# A nanobody against a cupin from Deinococcaceae

A methionine near the end of the target chain is the most distinctive residue of this site: it lies in a loop, and the nanobody gathers aromatic and aliphatic side chains around it. The target is a quercetin dioxygenase-like cupin family protein from Deinococcaceae. All structures and binding effects described here come from computation rather than experiment.

Target sequence: MTDIDLLIEQARGPYTQAEISVVNDHAVSLSVFEGQYPWHRHPESDETFVCLRGCLVLEVEGQLEVRLQPGGVYTVPAGVAHRSRGEGRTANLSIGVRERVTEMLE

Starting nanobody: QVQLQESGGGLVQAGGSLRLSCAASAALSSNSDFGWYRQAPGKERAAAAAANGGGTTRAADSVKGRFTISRDNAKNTVYLQMNSLKPEDTAVYYCAALDFYDGPKTYWGQGTQVTVSS

Folding the sequences together gives this model.
């Protein structure tokens, strides 16, 4: 049994990431952070974000930024460039294919 | 700050092989992502091969079966084995890593020229 609230409380440093669950070939990962993740894409995996704390801001190529409050959900399609930032201390889940690669863009 | 330095580029005839190396100035975390990118004249930089920290690799369709990415953690070095080279593979090749030790940060090498002649 995983207690997400406890993991968020225990997270230290500018960025903490942990794989908290696996379902089929997909992983659910928790991120707790205060900064920005650089521009990237996953060529063969969609990536779903669920905001749990703070405000998760997703910059997505070809569209206006997406702002997620706690409870907000958004899926970036495979191959679409994006970056994320937290306004204040932010926590989110990310869900995608566990054995995926990342293409760095900046 | 981590610095990446490529080596092993040069001039090779079509059908030949080269092995590129990318040395990191400090150890990257075992879960870092890394890749090789190339930029041909007049083109945008594009991924040639990528790997995650778990050993999953992907090669771009244009090089699939010919290029293989690998990592030697003991030497802090990432490799690109390039076989059956074609003139279309001529480009500047860059190594890049996304590391998480002090937050998610991308590091890029300076690039090494690969020229494939007919």
């Amino acid at each position: 049994m995983t207690d997400i609230d406890l993991l968020i409380e225990q997270a230290r440093g500018p960025y903490t990431q942990a794989e908290i669950s696996v379902v089929n070939d997909h992983a659910v990962s928790l991120s707790v952070f205060e900064g920005q993740y650089p521009w990237h894409r996953h060529p063969e995996s969609d990536e779903t974000f669920v905001c749990l704390r703070g405000c998760l801001v997703l910059e997505v190529e070809g569209q206006l930024e997406v702002r997620l409050q706690p409870g907000g959900v958004y899926t970036v399609p495979a191959g679409v460039a994006h970056r994320s930032r937290g306004e204040g201390r932010t926590a989110n889940l990310s869900i995608g294919v566990r054995e995926r690669v990342t293409e760095m863009l900046e | 700050q981590v610095q990446l330095q490529e080596s092993g580029g040069g001039l090779v005839q079509a059908g030949g092989s080269l092995r590129l190396s990318c040395a990191a100035s400090a150890a990257l975390s075992s879960n870092s992502d890394f890749g090789w990118y190339r930029q041909a004249p007049g083109k945008e930089r594009a991924a040639a091969a990528a790997a995650n920290g778990g050993g999953t690799t992907r090669a771009a369709d244009s090089v699939k079966g010919r290029f293989t990415i690998s990592r030697d953690n003991a030497k802090n070095t990432v490799y690109l084995q390039m076989n059956s080279l074609k003139p279309e593979d001529t480009a500047v090749y860059y190594c890049a890593a996304l590391d998480f030790y002090d937050g998610p940060k991308t590091y890029w090498g300076q690039g090494t020229q690969v020229t494939v002649s007919s």

Residues are numbered sequentially along each chain, not by an antibody scheme. In the starting design, target Met104 is surrounded by binder Tyr37 and Trp108 from the framework and Ala96, Leu98 and Thr106 from CDR3. CDR3 also covers a patch of rings formed by target Tyr15, Tyr37 and Pro38, while CDR2 meets a more charged surface that includes target Glu44, Glu99 and Glu103. Each candidate is made from, and compared with, the best design so far, called the parent.

## 1. L98D

L98D sends computed binding sharply down. In the parent, Leu98 of CDR3 rests against target Tyr37, Pro38 and Met104; with aspartate, no reliable complex is predicted. A carboxylate probably pays heavily for leaving water to sit among these largely nonpolar groups.

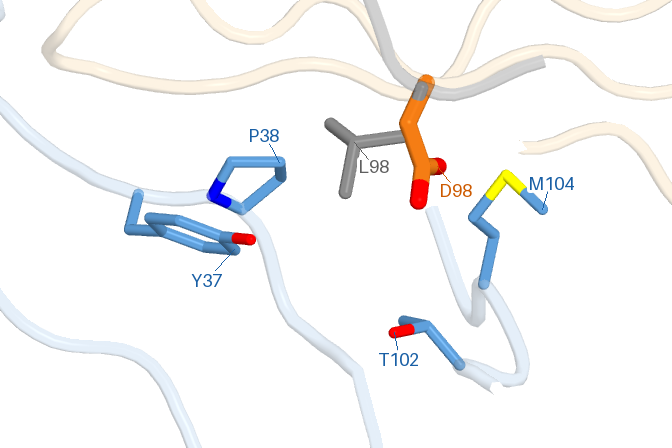
L98D laid onto the parent's pose, with the old side chain gray, the new one orange, and target Tyr37, Pro38, Thr102 and Met104 blue. These views use one predicted model apiece and draw its polar contacts as dashes; a bond that most other predictions lack is treated as absent in the text.

## 2. G103N

G103N is predicted to weaken binding greatly. Gly103 of CDR3 only grazes target Pro14 and Tyr15, yet the candidate has no convincing bound arrangement. Such light contacts do not explain the loss, though the loop may need glycine's small size or backbone freedom.

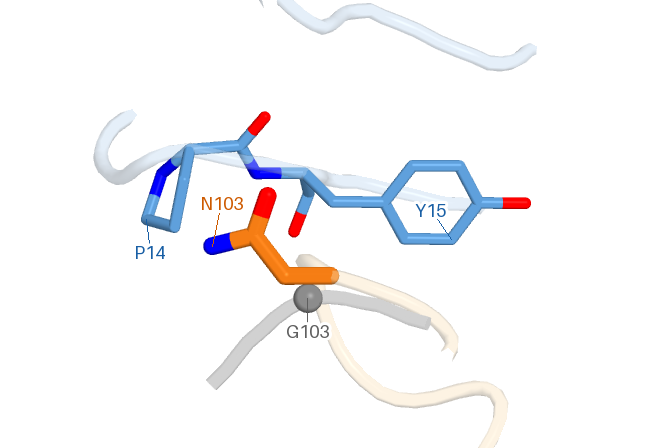
G103N superimposed on the parent's pose beside target Pro14 and Tyr15.

## 3. P104Y

With P104Y, computed binding falls steeply. Binder Pro104 nestles against target Tyr15, Tyr37 and Pro38, whereas the tyrosine variant cannot be placed with confidence. Proline offers a compact ring and restrains the backbone, so tyrosine may both crowd the patch and loosen CDR3.

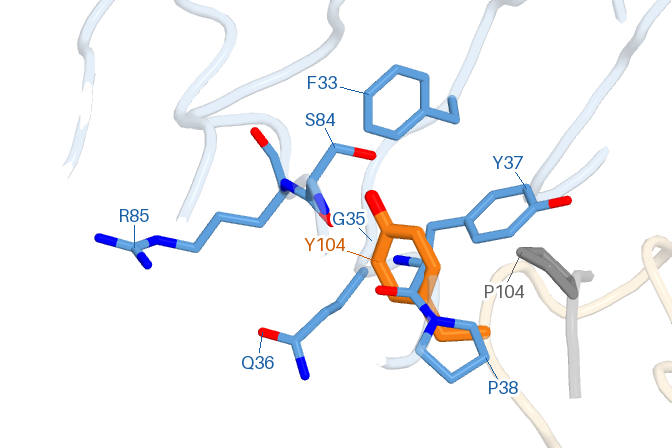
P104Y on the parent's pose, with target residues including Gln36, Tyr37 and Pro38.

## 4. A50R+N52R

A50R+N52R brings a large drop in computed binding. In the parent's CDR2, Ala50 touches target Val101 and Asn52 hydrogen-bonds to the backbone of target Arg100. The candidate yields no dependable pose. Long arginines plausibly fit badly where the chains approach so closely, but their separate effects are unknown.

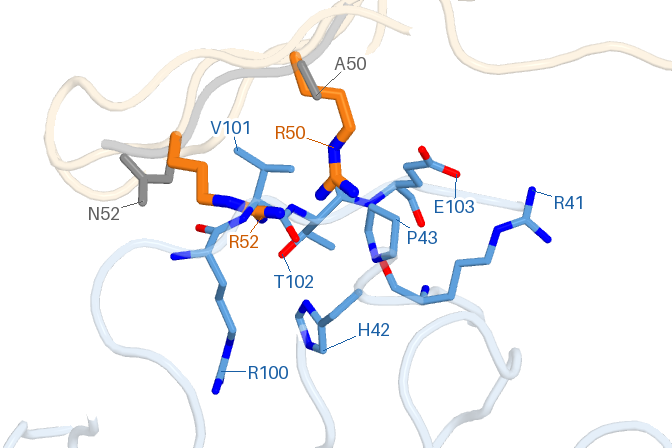
A50R+N52R overlaid on the parent's pose near target Pro43, Arg100, Val101 and Thr102.

## 5. N52E

N52E is predicted to weaken binding severely. The parent's hydrogen bond from Asn52 to the backbone of target Arg100 gives way to an uncertain complex. Glutamate is longer than asparagine and cannot donate a hydrogen bond, and either difference could spoil a contact with the main chain.

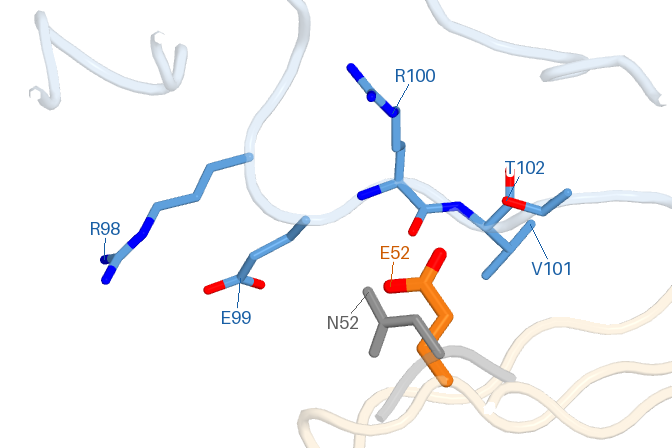
N52E on the parent's pose alongside target Arg98 through Thr102.

## 6. F100L

Computed binding goes far down with F100L. Phe100 of CDR3 lies against target Tyr15 and Tyr37, and leucine leaves the nanobody without a well-defined pose. Hydrophobicity alone seems insufficient here; the tyrosines probably favor the reach and flat face of an aromatic ring.

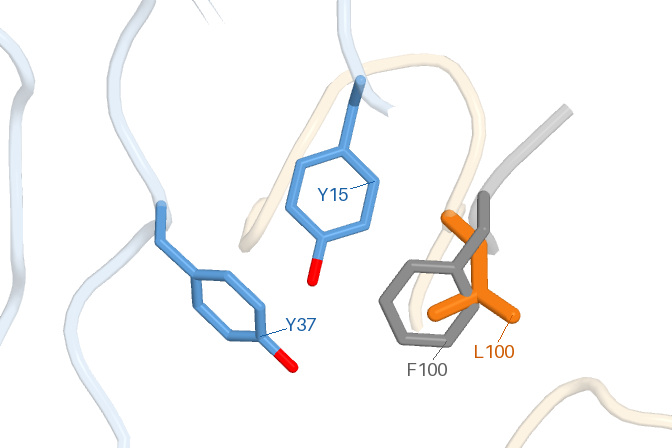
F100L laid onto the parent's pose next to target Tyr15 and Tyr37.

## 7. G54R

G54R is predicted to strengthen binding. Gly54 of CDR2 has no consistent contact with the target, but arginine reaches out to form salt bridges with target Glu19 and Glu99. It also lies against target Arg98, bringing like charges close together. The neighboring carboxylates likely more than offset that repulsion, allowing a previously unused position to extend the interface. This candidate becomes the parent.

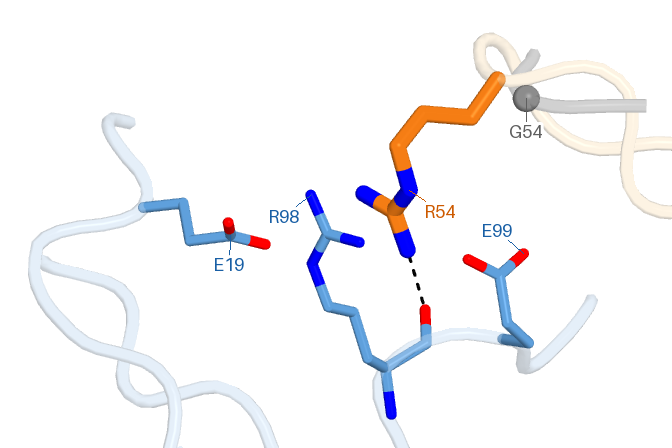
G54R with target Glu19, Arg98 and Glu99.

## 8. N52R+R58P

Against the new parent, N52R+R58P lowers computed binding greatly. Binder Asn52 normally bonds to the target backbone at Arg100. Arg58, also in CDR2, lies along target Pro43, Glu44 and Val101 and forms salt bridges with target Glu44 and Glu103. No trustworthy pose emerges after the change. Proline cannot pair with these acids and may distort the backbone, although the loss of Asn52 could be equally responsible.

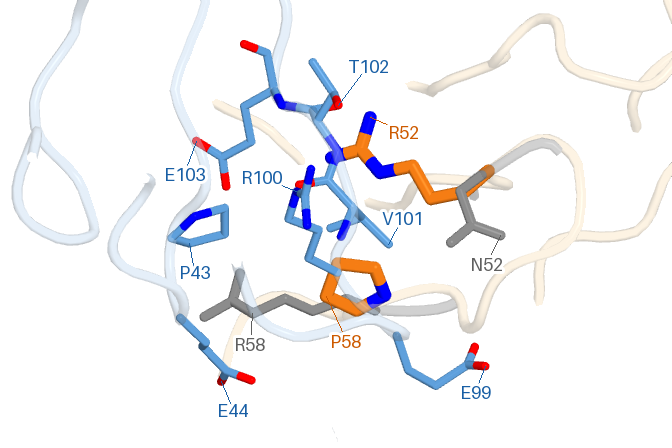
N52R+R58P on the parent's pose, with target Pro43, Glu44 and Glu99 through Glu103.

## 9. R58Q+D102N

R58Q+D102N is predicted to weaken binding substantially. Glutamine removes the charge that binder Arg58 presents to target Glu44 and Glu103, while Asp102 of CDR3 has only a glancing contact with target Pro14 to lose. The resulting complex is too uncertain to inspect. Lost salt bridges are the likelier cause, but an effect on CDR3 cannot be excluded.

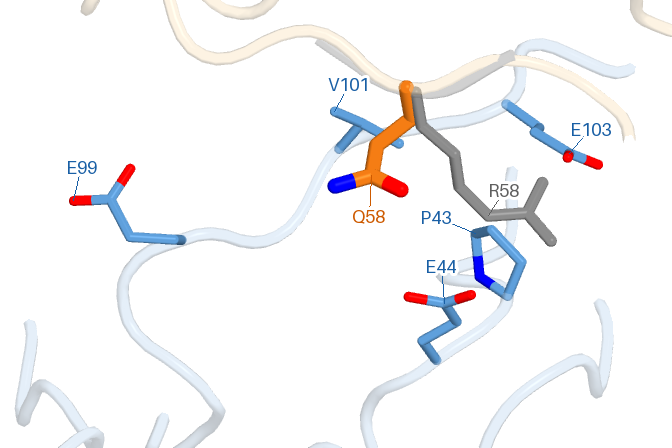
R58Q overlaid on the parent's pose among target Pro43, Glu44, Glu99, Val101 and Glu103.

## 10. N52Y

N52Y drives computed binding a long way down. A bulky ring replaces the amide that bonds to the backbone of target Arg100, and the nanobody finds no settled position. Since neutral tyrosine and acidic glutamate both fare badly, binder position 52 appears to need asparagine's short reach and hydrogen-bonding geometry.

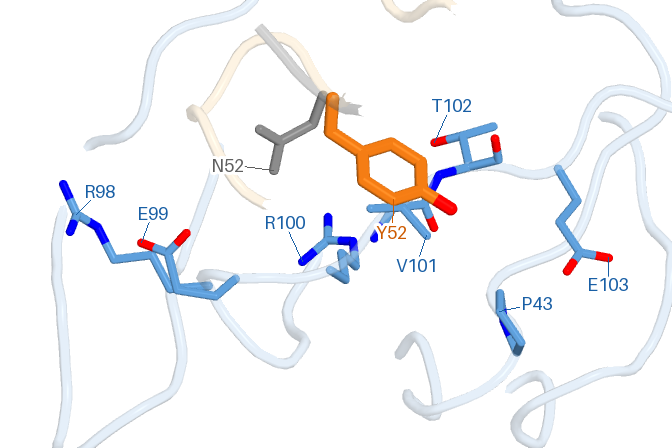
N52Y on the parent's pose beside target Pro43 and Arg98 through Glu103.

## 11. R58F+P104L

For R58F+P104L, computed binding drops heavily. Binder Phe58 still touches target Pro43 and Val101 but has no salt bridges to Glu44 and Glu103. Binder Leu104 keeps target Tyr15 and Tyr37 while losing Pro38. Elsewhere, binder Ala50 separates from target Val101, and binder Thr106 and Trp108 from target Met104. These scattered losses suggest a shift across the interface, which cannot be assigned to either substitution alone.

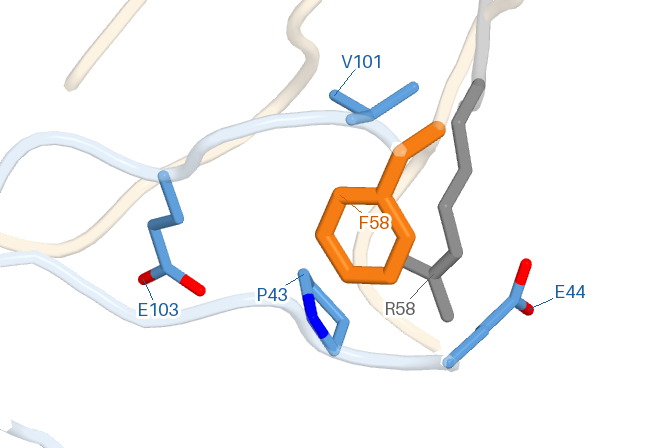
R58F with target Pro43, Glu44, Val101 and Glu103.

## 12. L98F

L98F is predicted to weaken binding by a wide margin. Phenylalanine touches target Tyr37, Pro38 and Met104, just as leucine does. Binder Thr106 gains a hydrogen bond to the backbone of target Glu106, while binder Asp33 loses its packing against target Thr102. These changes hardly account for so large a fall; the bigger ring may strain a space suited to leucine.

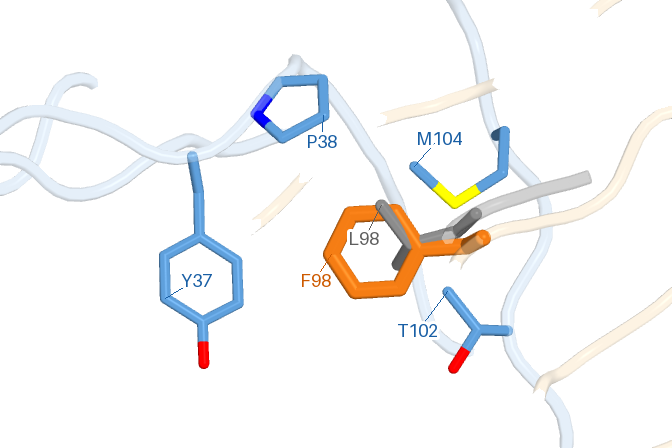
L98F among target Tyr37, Pro38, Thr102 and Met104.

## 13. L98N

Computed binding goes down sharply with L98N. Asparagine stays against target Met104 and hydrogen-bonds to target Tyr37, but gives up leucine's packing with Tyr37 and Pro38. Binder Pro104 also loses target Pro38. Taken with the aspartate and phenylalanine variants, this suggests that position 98 needs both nonpolar character and a leucine-like shape.

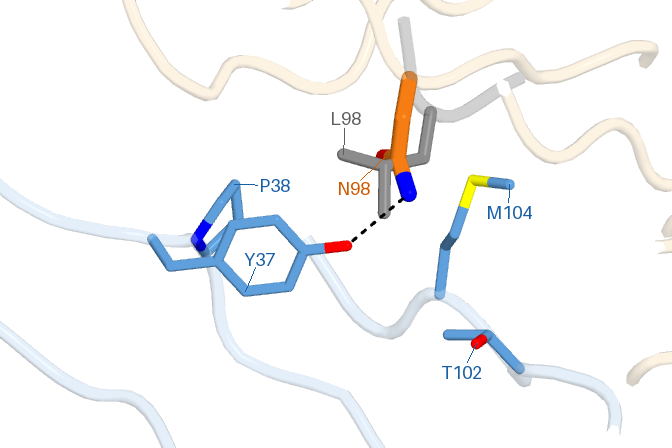
L98N beside target Tyr37, Pro38, Thr102 and Met104.

## 14. Y101N+T106I

With Y101N+T106I, computed binding goes up. Position 101 of CDR3 has no lasting target contact as either tyrosine or asparagine. Binder Thr106 touches target Met104, and isoleucine keeps that contact while also reaching target Pro38. Meanwhile, binder Arg54 loses its salt bridge to target Glu99. Broader nonpolar packing is a plausible source of the gain, but neither substitution is tested alone. Both are carried forward, with G54R, in the new parent.

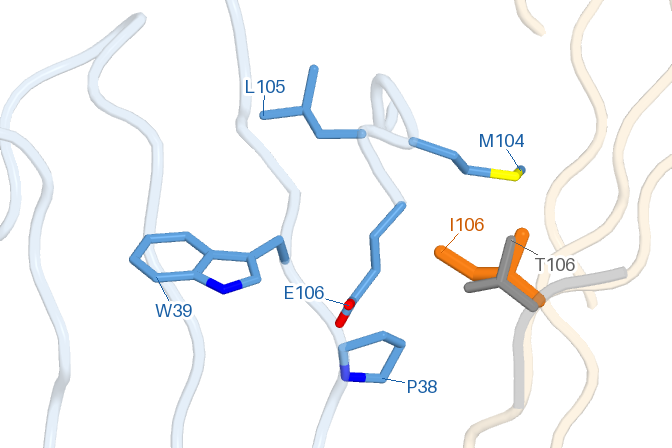
T106I with target Pro38, Trp39, Met104, Leu105 and Glu106.

## 15. D33W

D33W is predicted to weaken binding drastically. Asp33 of CDR1 sits against target Thr102 and hydrogen-bonds to it, whereas tryptophan gives no credible complex. The indole is probably too large for this spot and cannot accept a hydrogen bond as the carboxylate does.

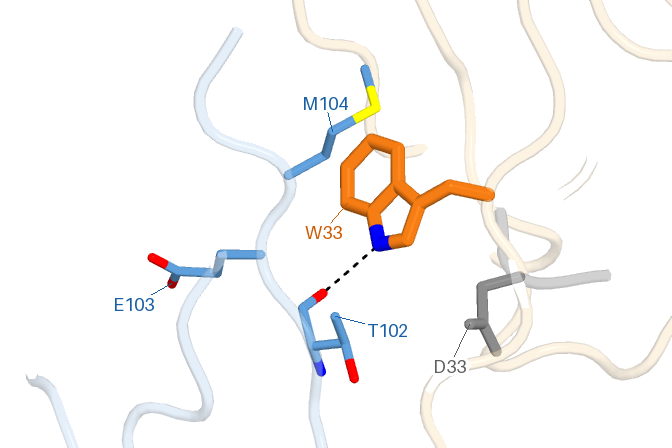
D33W near target Thr102, Glu103 and Met104.

## 16. F34W

F34W leaves computed binding essentially unchanged. Either aromatic residue at this CDR1 position merely brushes target Met104, so the larger ring seems to be tolerated without adding anything useful. The parent is retained, with Phe34.

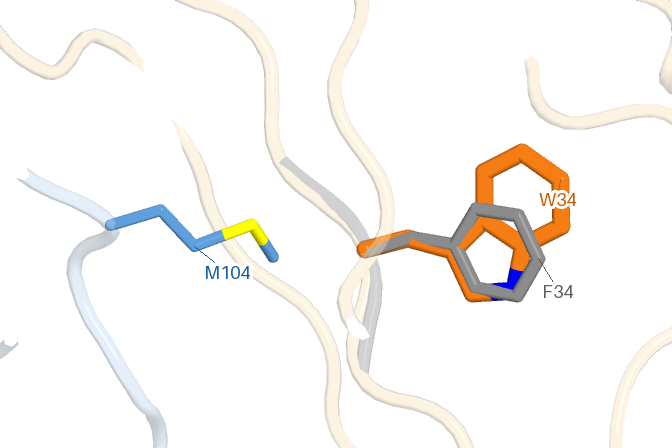
F34W beside target Met104.

## 17. G35P+F100L

G35P+F100L takes computed binding steeply down. Gly35 of CDR1 lies just within reach of target Met104, and binder Phe100 rests on target Tyr15 and Tyr37; the candidate has no reliable pose. F100L is already damaging by itself in an earlier parent and may suffice to explain the result, leaving the effect of the proline unresolved.

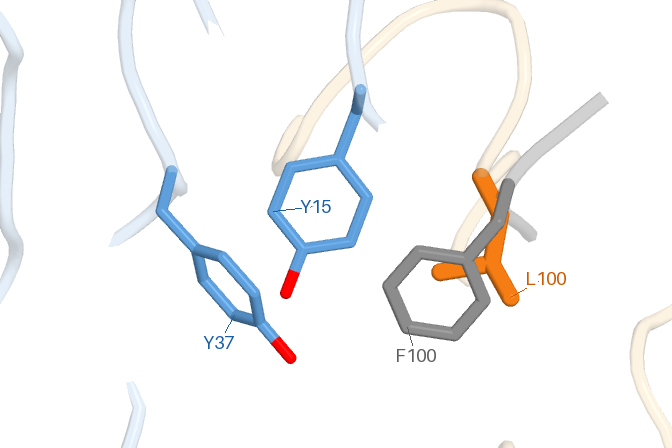
F100L superimposed on the parent's pose with target Tyr15 and Tyr37.

## The resulting design

The best design is candidate 14, which carries G54R+Y101N+T106I. It is predicted to bind far more strongly than the starting nanobody, and its interface is modelled with confidence.

Final sequence: QVQLQESGGGLVQAGGSLRLSCAASAALSSNSDFGWYRQAPGKERAAAAAANGRGTTRAADSVKGRFTISRDNAKNTVYLQMNSLKPEDTAVYYCAALDFNDGPKIYWGQGTQVTVSS

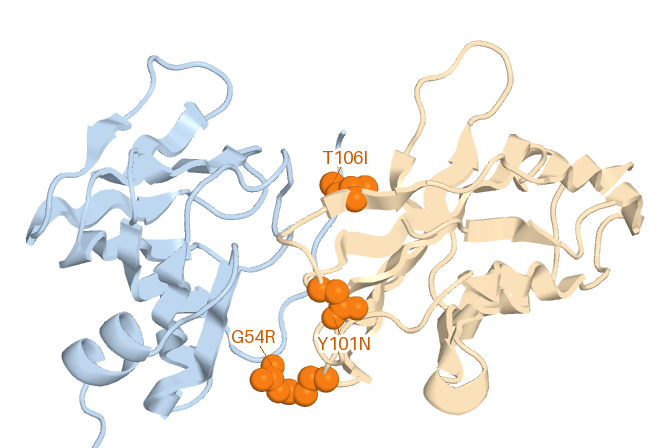
The whole final complex, with the target pale blue, the binder pale orange, and side chains that differ from the start as orange spheres.

## What this target asks of a binder

The predictions favor a closely fitted nonpolar surface over target Tyr15, Tyr37, Pro38 and Met104. In the binder, this means leucine at 98, an aromatic ring at 100 and compact proline at 104, preceded by glycine at 103. Isoleucine at 106, favored together with asparagine at 101, extends that surface. Framework Tyr37 and Trp108 flank the target's methionine and hydrogen-bond to its chain's backbone, although neither is varied here.

Along the target stretch from Arg100 to Thr102, the predictions favor short hydrogen-bonding side chains, namely binder Asp33 and Asn52. Long, positive side chains suit positions that can reach the target's acids: binder Arg54 pairs with target Glu19, and binder Arg58 with target Glu44 and Glu103. The case for Arg58, like that for a small residue at binder position 50, rests on its contacts and on combined substitutions only.

The changes to avoid in the binder are polarity or extra bulk at 98, larger side chains at 33, 52, 103 and 104, and loss of the ring at 100. Computed binding rises in candidates that leave these fitted positions intact and add contacts beside them.